Fitting a two-helix minibinder to a MazG domain

A helix studded with glycines and glutamates is an awkward surface to bind. Glycines offer no side chain to grip, while glutamates are costly to withdraw from water. This site combined both with scattered hydrophobic residues. The target was a protein from Bacillota containing the putative catalytic core domain of the NTP pyrophosphohydrolase MazG.

Target sequence: MDNAFKSVVTERQRQDIKWGEQNHRPMEWMGILGEEFGELCQAVNETHFNNGPEERVKGGYANMRAEAVQVAAVAISFIEALDRRYSAGDPDET

Starting binder, 76 residues: SSEDLTPAERKRTADHAAALAAELRVKEFTIANLKVIVATSESEKDRAMFRRMKEKIIRVYKRVLAKHNELMEMLA

All structures and binding effects here were computed, so experiments might show something different. Each step tried one or two swaps on the incumbent, the best design so far.

Step 1 put glutamate in place of the binder's Asp15 and arginine in place of Ile57. After these swaps, the binder was predicted to hold the target more loosely, and the starting design remained the incumbent. Position 15, on the first helix, still touched target Phe49. On the second helix, Arg57 formed salt bridges to target Glu35 and Glu39, where isoleucine had made no lasting contact. However, binder Met53 lost its packing against target Ile32 and Glu35, which may have outweighed the bridges.

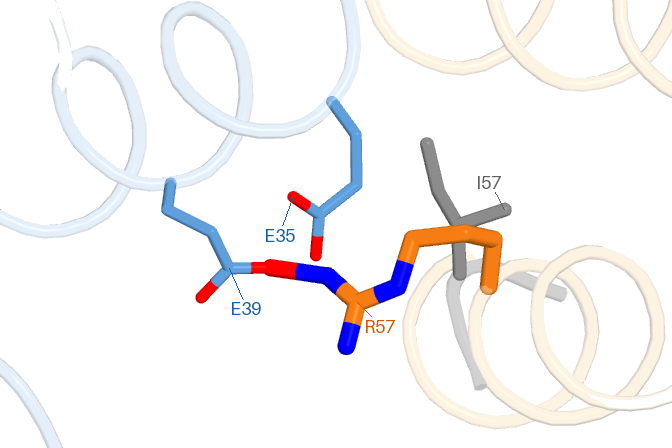
Arginine in place of Ile57 near target Glu35 and Glu39, with the old side chain gray, the new one orange and target residues blue. Here and below, any dashes link polar atoms that lie close in one sampled model; the description keeps to bonds found in a majority of the models.

Step 2 tried serine in place of Leu20 on the first helix. This swap was expected to weaken binding and was dropped. Both side chains only grazed target Asn45, so the contacts did not explain the loss.

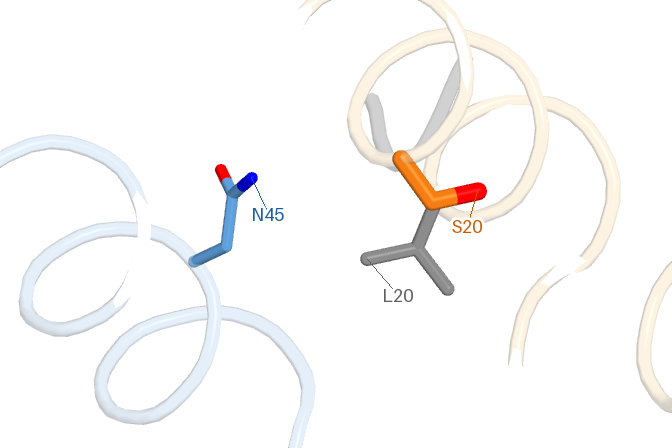
Serine in place of Leu20, near target Asn45.

The step 3 mutant carried arginine in place of Glu23, and predicted binding was diminished. This first-helix position kept its packing against target Cys41 and Gln42 and its hydrogen bond to Asn45, adding a salt bridge to target Glu55. Despite further gains nearby, binder Ala19 and Lys27 lost their hydrogen bonds to the target, and Asp15 left target Phe49. Accommodating arginine may have unsettled the helix's fit.

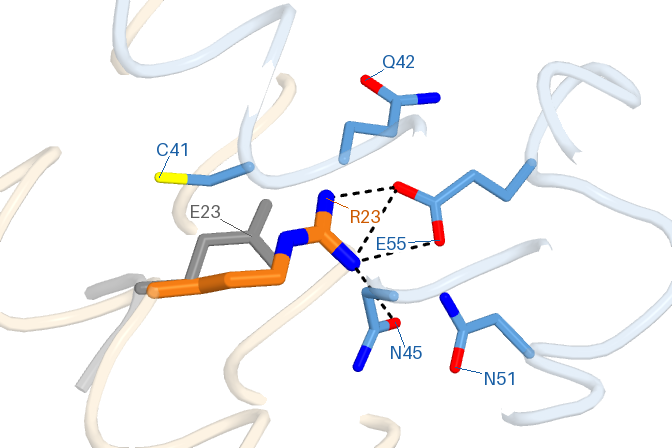
Arginine in place of Glu23, near target Cys41, Gln42, Asn45 and Glu55.

With glutamine in place of Arg12 at step 4, modelled binding stayed level, and the incumbent stood. Early in the first helix, arginine had hydrogen-bonded to the backbone of target His48 and rested against Phe49. Glutamine merely brushed Phe49, suggesting that those contacts were dispensable.

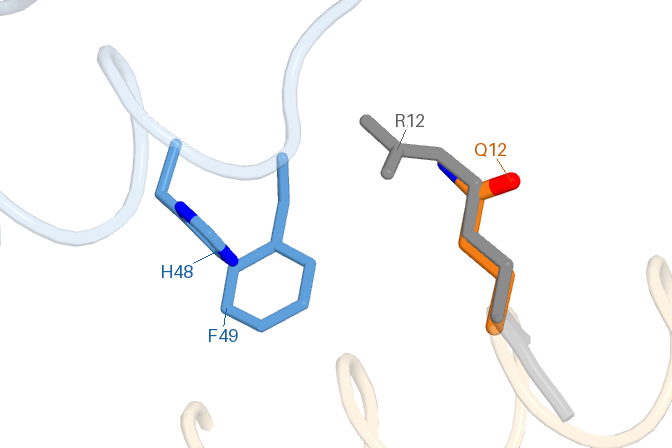
Glutamine in place of Arg12, near target His48 and Phe49.

After step 5 put methionine in place of Ile37 and isoleucine in place of Phe50, the binder was predicted to hold on far more loosely. From the first helix, Ile37 had covered target Met27 and Glu28; from the second, Phe50 had covered target His24, Glu28 and Ile32. The mutant could not be placed reliably on the target, and neither swap could be blamed alone.

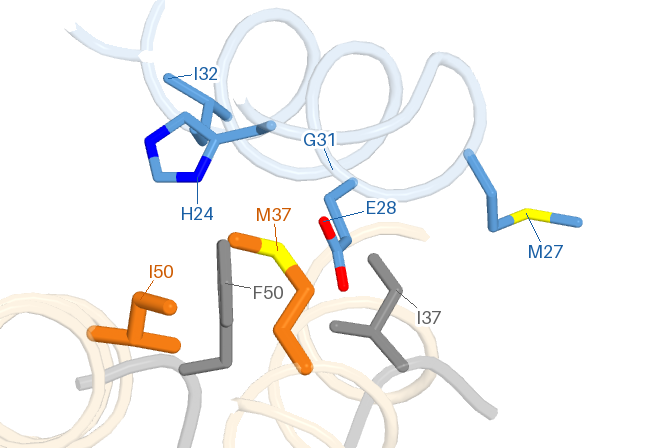
Methionine in place of Ile37 and isoleucine in place of Phe50, near target His24, Met27, Glu28 and Ile32.

Introducing valine in place of His16 at step 6 was expected to make binding weaker. Valine still lay against target Phe49, but binder Arg12 lost its hydrogen bond to target His48. That bond had gone without apparent cost in step 4, so valine's poorer fit to a helix or to the aromatic ring seemed a likelier cause.

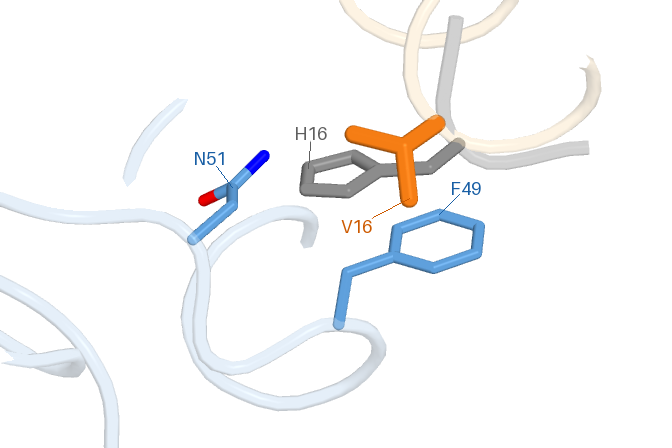
Valine in place of His16, near target Phe49 and Asn51.

Step 7 gave a mutant with tryptophan in place of Met49, and predicted binding was preserved. On the second helix, methionine had scarcely reached target His24, whereas tryptophan settled against target Trp19 and Ile32. The extra contact brought no clear benefit, and the swap was not kept.

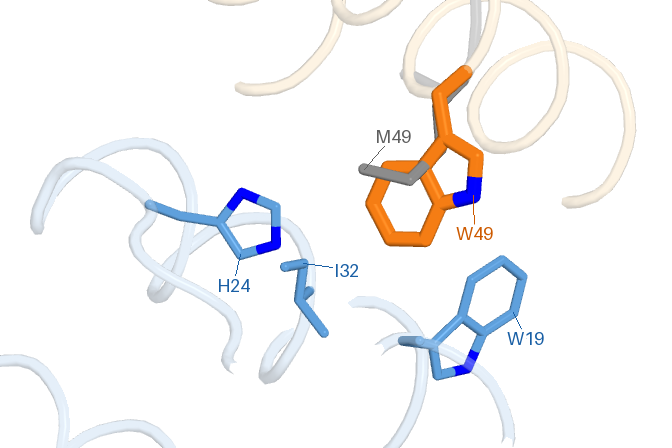
Tryptophan in place of Met49, near target Trp19, His24 and Ile32.

With glutamate in place of Asp15 as the only swap in step 8, computed binding stayed level and the incumbent remained. Either acid could lie against target Phe49. This pointed to Arg57 as the likely source of the loss in step 1.

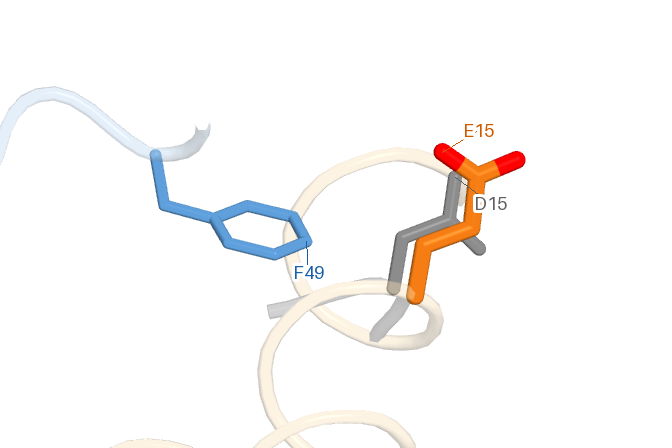
Glutamate in place of Asp15, near target Phe49.

After step 9 put leucine in place of Ala19, the modelled binder held on more loosely than the incumbent. Contact with target Phe49 survived, but the backbone hydrogen bond to target Asn45 disappeared. A larger side chain may have hindered the first helix's close approach.

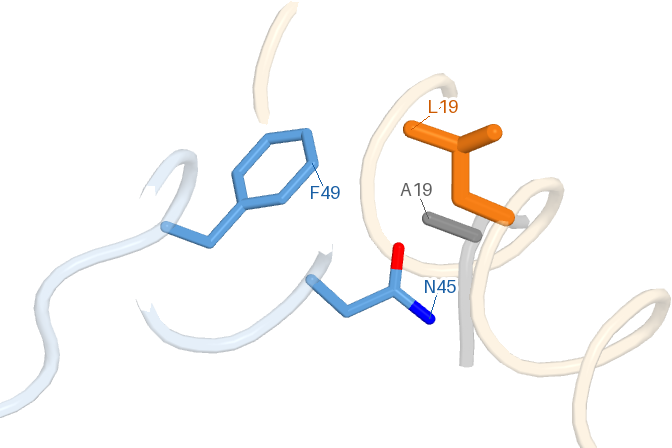
Leucine in place of Ala19, near target Asn45 and Phe49.

Putting proline in place of Glu23 at step 10 was expected to make binding much weaker. Glutamate had engaged target Cys41, Gln42 and Asn45, but the mutant yielded no trustworthy bound structure. Proline lacks the backbone amide hydrogen that a helix needs, so it probably distorted this stretch as well as removing the acid.

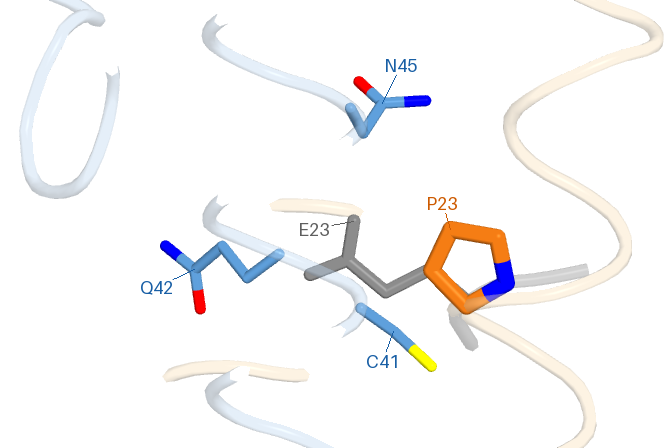
Proline in place of Glu23, near target Cys41, Gln42 and Asn45.

The step 11 mutant had tyrosine in place of Lys27, and predicted binding was enhanced. Tyrosine retained this first-helix position's hydrogen bond to the backbone of target Gly38 and also lay against that glycine. A glycine leaves the backbone exposed, which plausibly suited a flat ring. Elsewhere, binder Arg12 gained a hydrogen bond to target Asn51, while Ala19 lost its bond to target Asn45. This design became the incumbent.

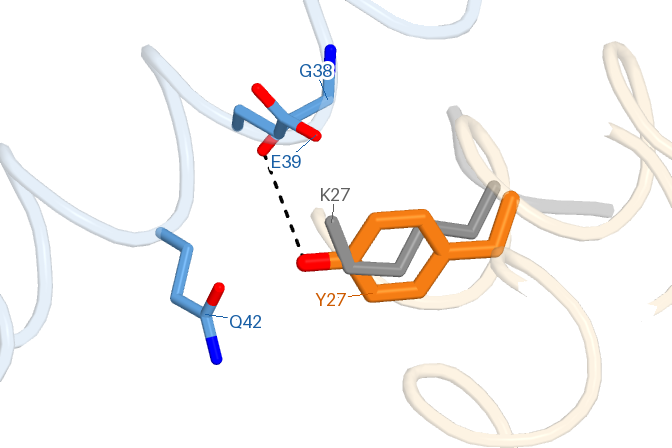
Tyrosine in place of Lys27, near target Gly38, Glu39 and Gln42.

With phenylalanine in place of Arg63 at step 12, computed binding fell. The second-helix arginine had lacked a steady partner; phenylalanine reached target Val57, while binder Arg12 lost its bond to target Asn51. Removing a positive charge near an acidic surface may have cost more than the packing returned.

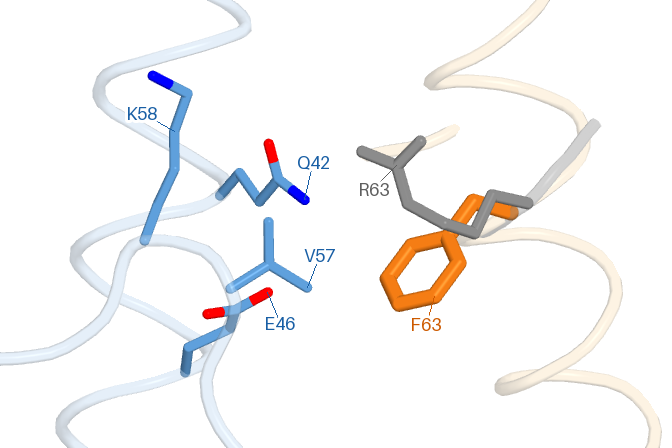
Phenylalanine in place of Arg63, near target Gln42, Glu46, Val57 and Lys58.

After step 13 put threonine in place of Ser41, the binder was predicted to hold on about as tightly as the incumbent. In the loop between the helices, serine had skimmed target Arg25 and Glu28. Threonine hydrogen-bonded to Glu28, and binder Asp46 no longer sat close to that like charge. These apparently helpful changes yielded no clear gain, so Ser41 stayed.

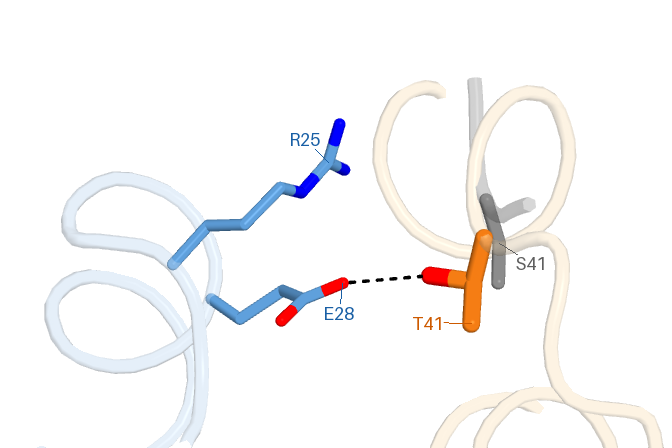
Threonine in place of Ser41, near target Arg25 and Glu28.

Step 14 combined lysine in place of Glu23 with tyrosine in place of Phe50, a pair expected to make binding much weaker. No dependable bound arrangement emerged. Lysine reversed the charge beside target Cys41, Gln42 and Asn45, as arginine had, while tyrosine added a hydroxyl to a ring that had packed against target Ile32. Either or both could have been responsible.

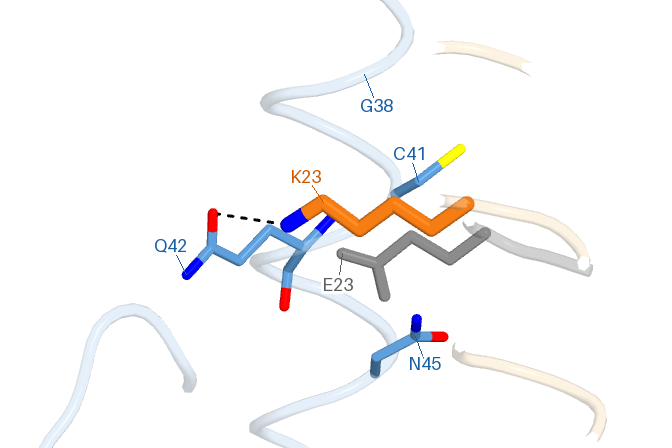
Lysine in place of Glu23, near target Gly38, Cys41, Gln42 and Asn45.

Step 15 produced a mutant with valine in place of Ile57, and modelled binding was enhanced. In the incumbent, isoleucine now touched target Glu35, and valine did likewise. Binder Arg12 lost its bond to target Asn51, and Val36 its contact with target Met27, so the contacts did not explain the gain. Together with step 1, the result suggested a preference for a compact side chain. Val57 joined Tyr27 in the incumbent.

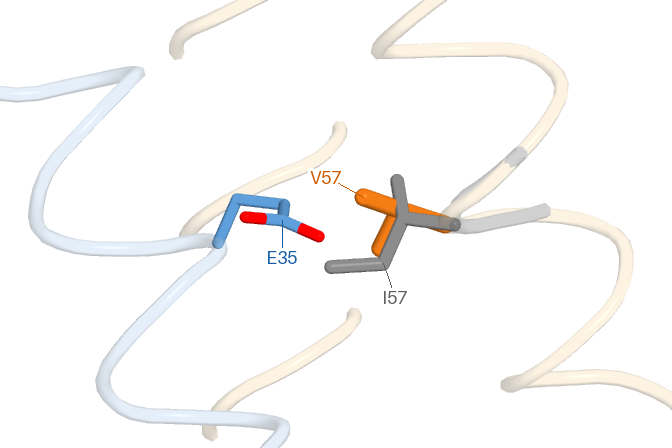
Valine in place of Ile57, near target Glu35.

With glycine in place of Ala22 at step 16, predicted binding stayed level. Neither residue made lasting contact with the target from this first-helix position, and the incumbent was unchanged.

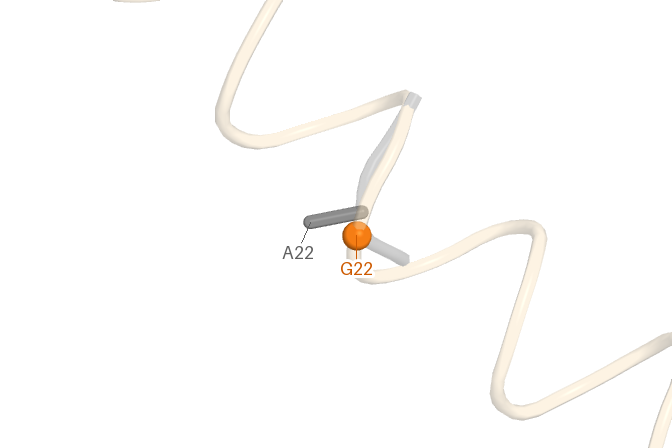
Glycine in place of Ala22, with no target residue near enough to draw.

After step 17 paired glycine in place of Ala22 with arginine in place of Val60, the binder was predicted to hold on more tightly. Valine had only grazed target Gln42. Arginine reached from the second helix to form salt bridges with target Glu35 and Glu39 and lay along Glu39 and Gln42, while binder Val36 regained target Met27. Gly22 still made no steady contact and had been neutral alone, so arginine probably supplied the gain. Unlike Arg57, it reached these acids without costing binder Met53 its packing. Both swaps were carried forward.

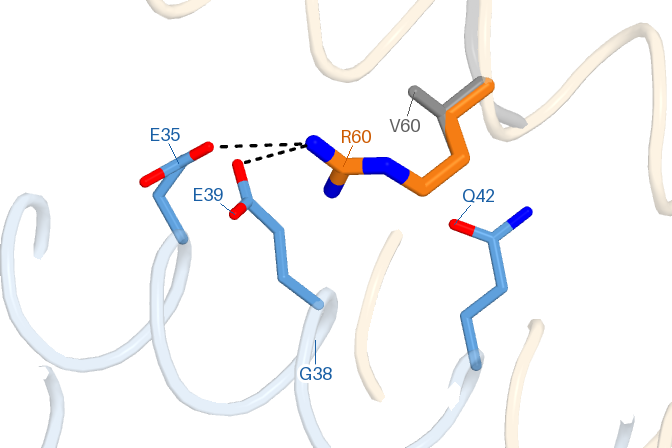
Arginine in place of Val60, near target Glu35, Glu39 and Gln42.

Introducing histidine in place of Phe50 at step 18 was expected to weaken binding greatly. Histidine kept contact with target Glu28 but lost Ile32. This single swap suggested a need for a large, wholly nonpolar ring, consistent with the paired swaps that had put isoleucine or tyrosine here.

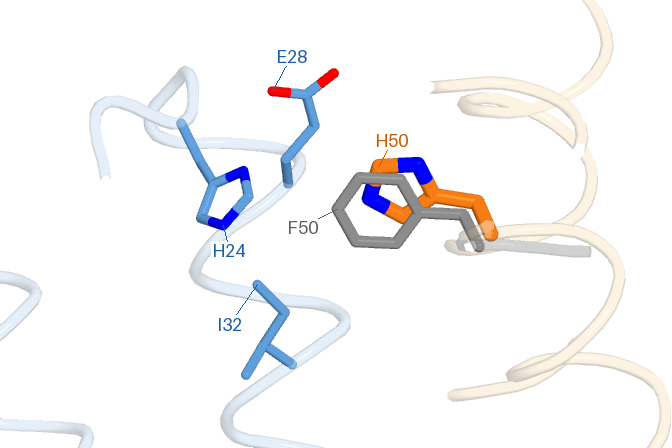
Histidine in place of Phe50, near target His24, Glu28 and Ile32.

The step 19 mutant carried tyrosine in place of Lys54, and computed binding was preserved. Neither side chain steadily engaged the target from this second-helix position, and lysine was retained.

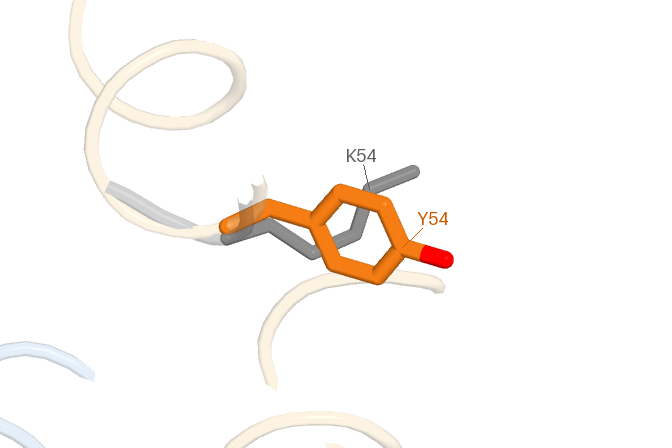
Tyrosine in place of Lys54, with no target residue near enough to draw.

The best design overall came from step 17 and carried Gly22, Tyr27, Val57 and Arg60. It was predicted to bind far better than the starting design, with a confidently modelled interface.

Final sequence: SSEDLTPAERKRTADHAAALAGELRVYEFTIANLKVIVATSESEKDRAMFRRMKEKVIRRYKRVLAKHNELMEMLA

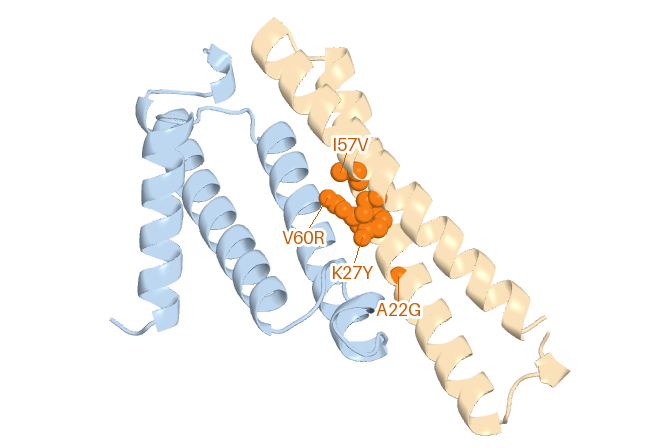
The final complex, with the target pale blue, the binder pale orange and side chains that differ from the start as orange spheres.

The predictions favored a first helix lying close along the target, with a tyrosine ring at 27 over target Gly38, glutamate at 23 beside target Cys41, Gln42 and Asn45, and His16 and a small Ala19 against target Phe49. Binder Val26, Thr30, Asn33, Leu34, Val36, Ile37 and Thr40 extended that face, though none was tested alone. On the second helix, the predictions favored phenylalanine at 50 and undisturbed Met53 against target Ile32, compact valine at 57, and a long, positive Arg60 joining Lys56 at target Glu35 and Glu39. They disfavored proline or positive charge at 23, more bulk at 19 or 57, a more polar ring at 50, valine at 16, serine at 20 and phenylalanine at 63.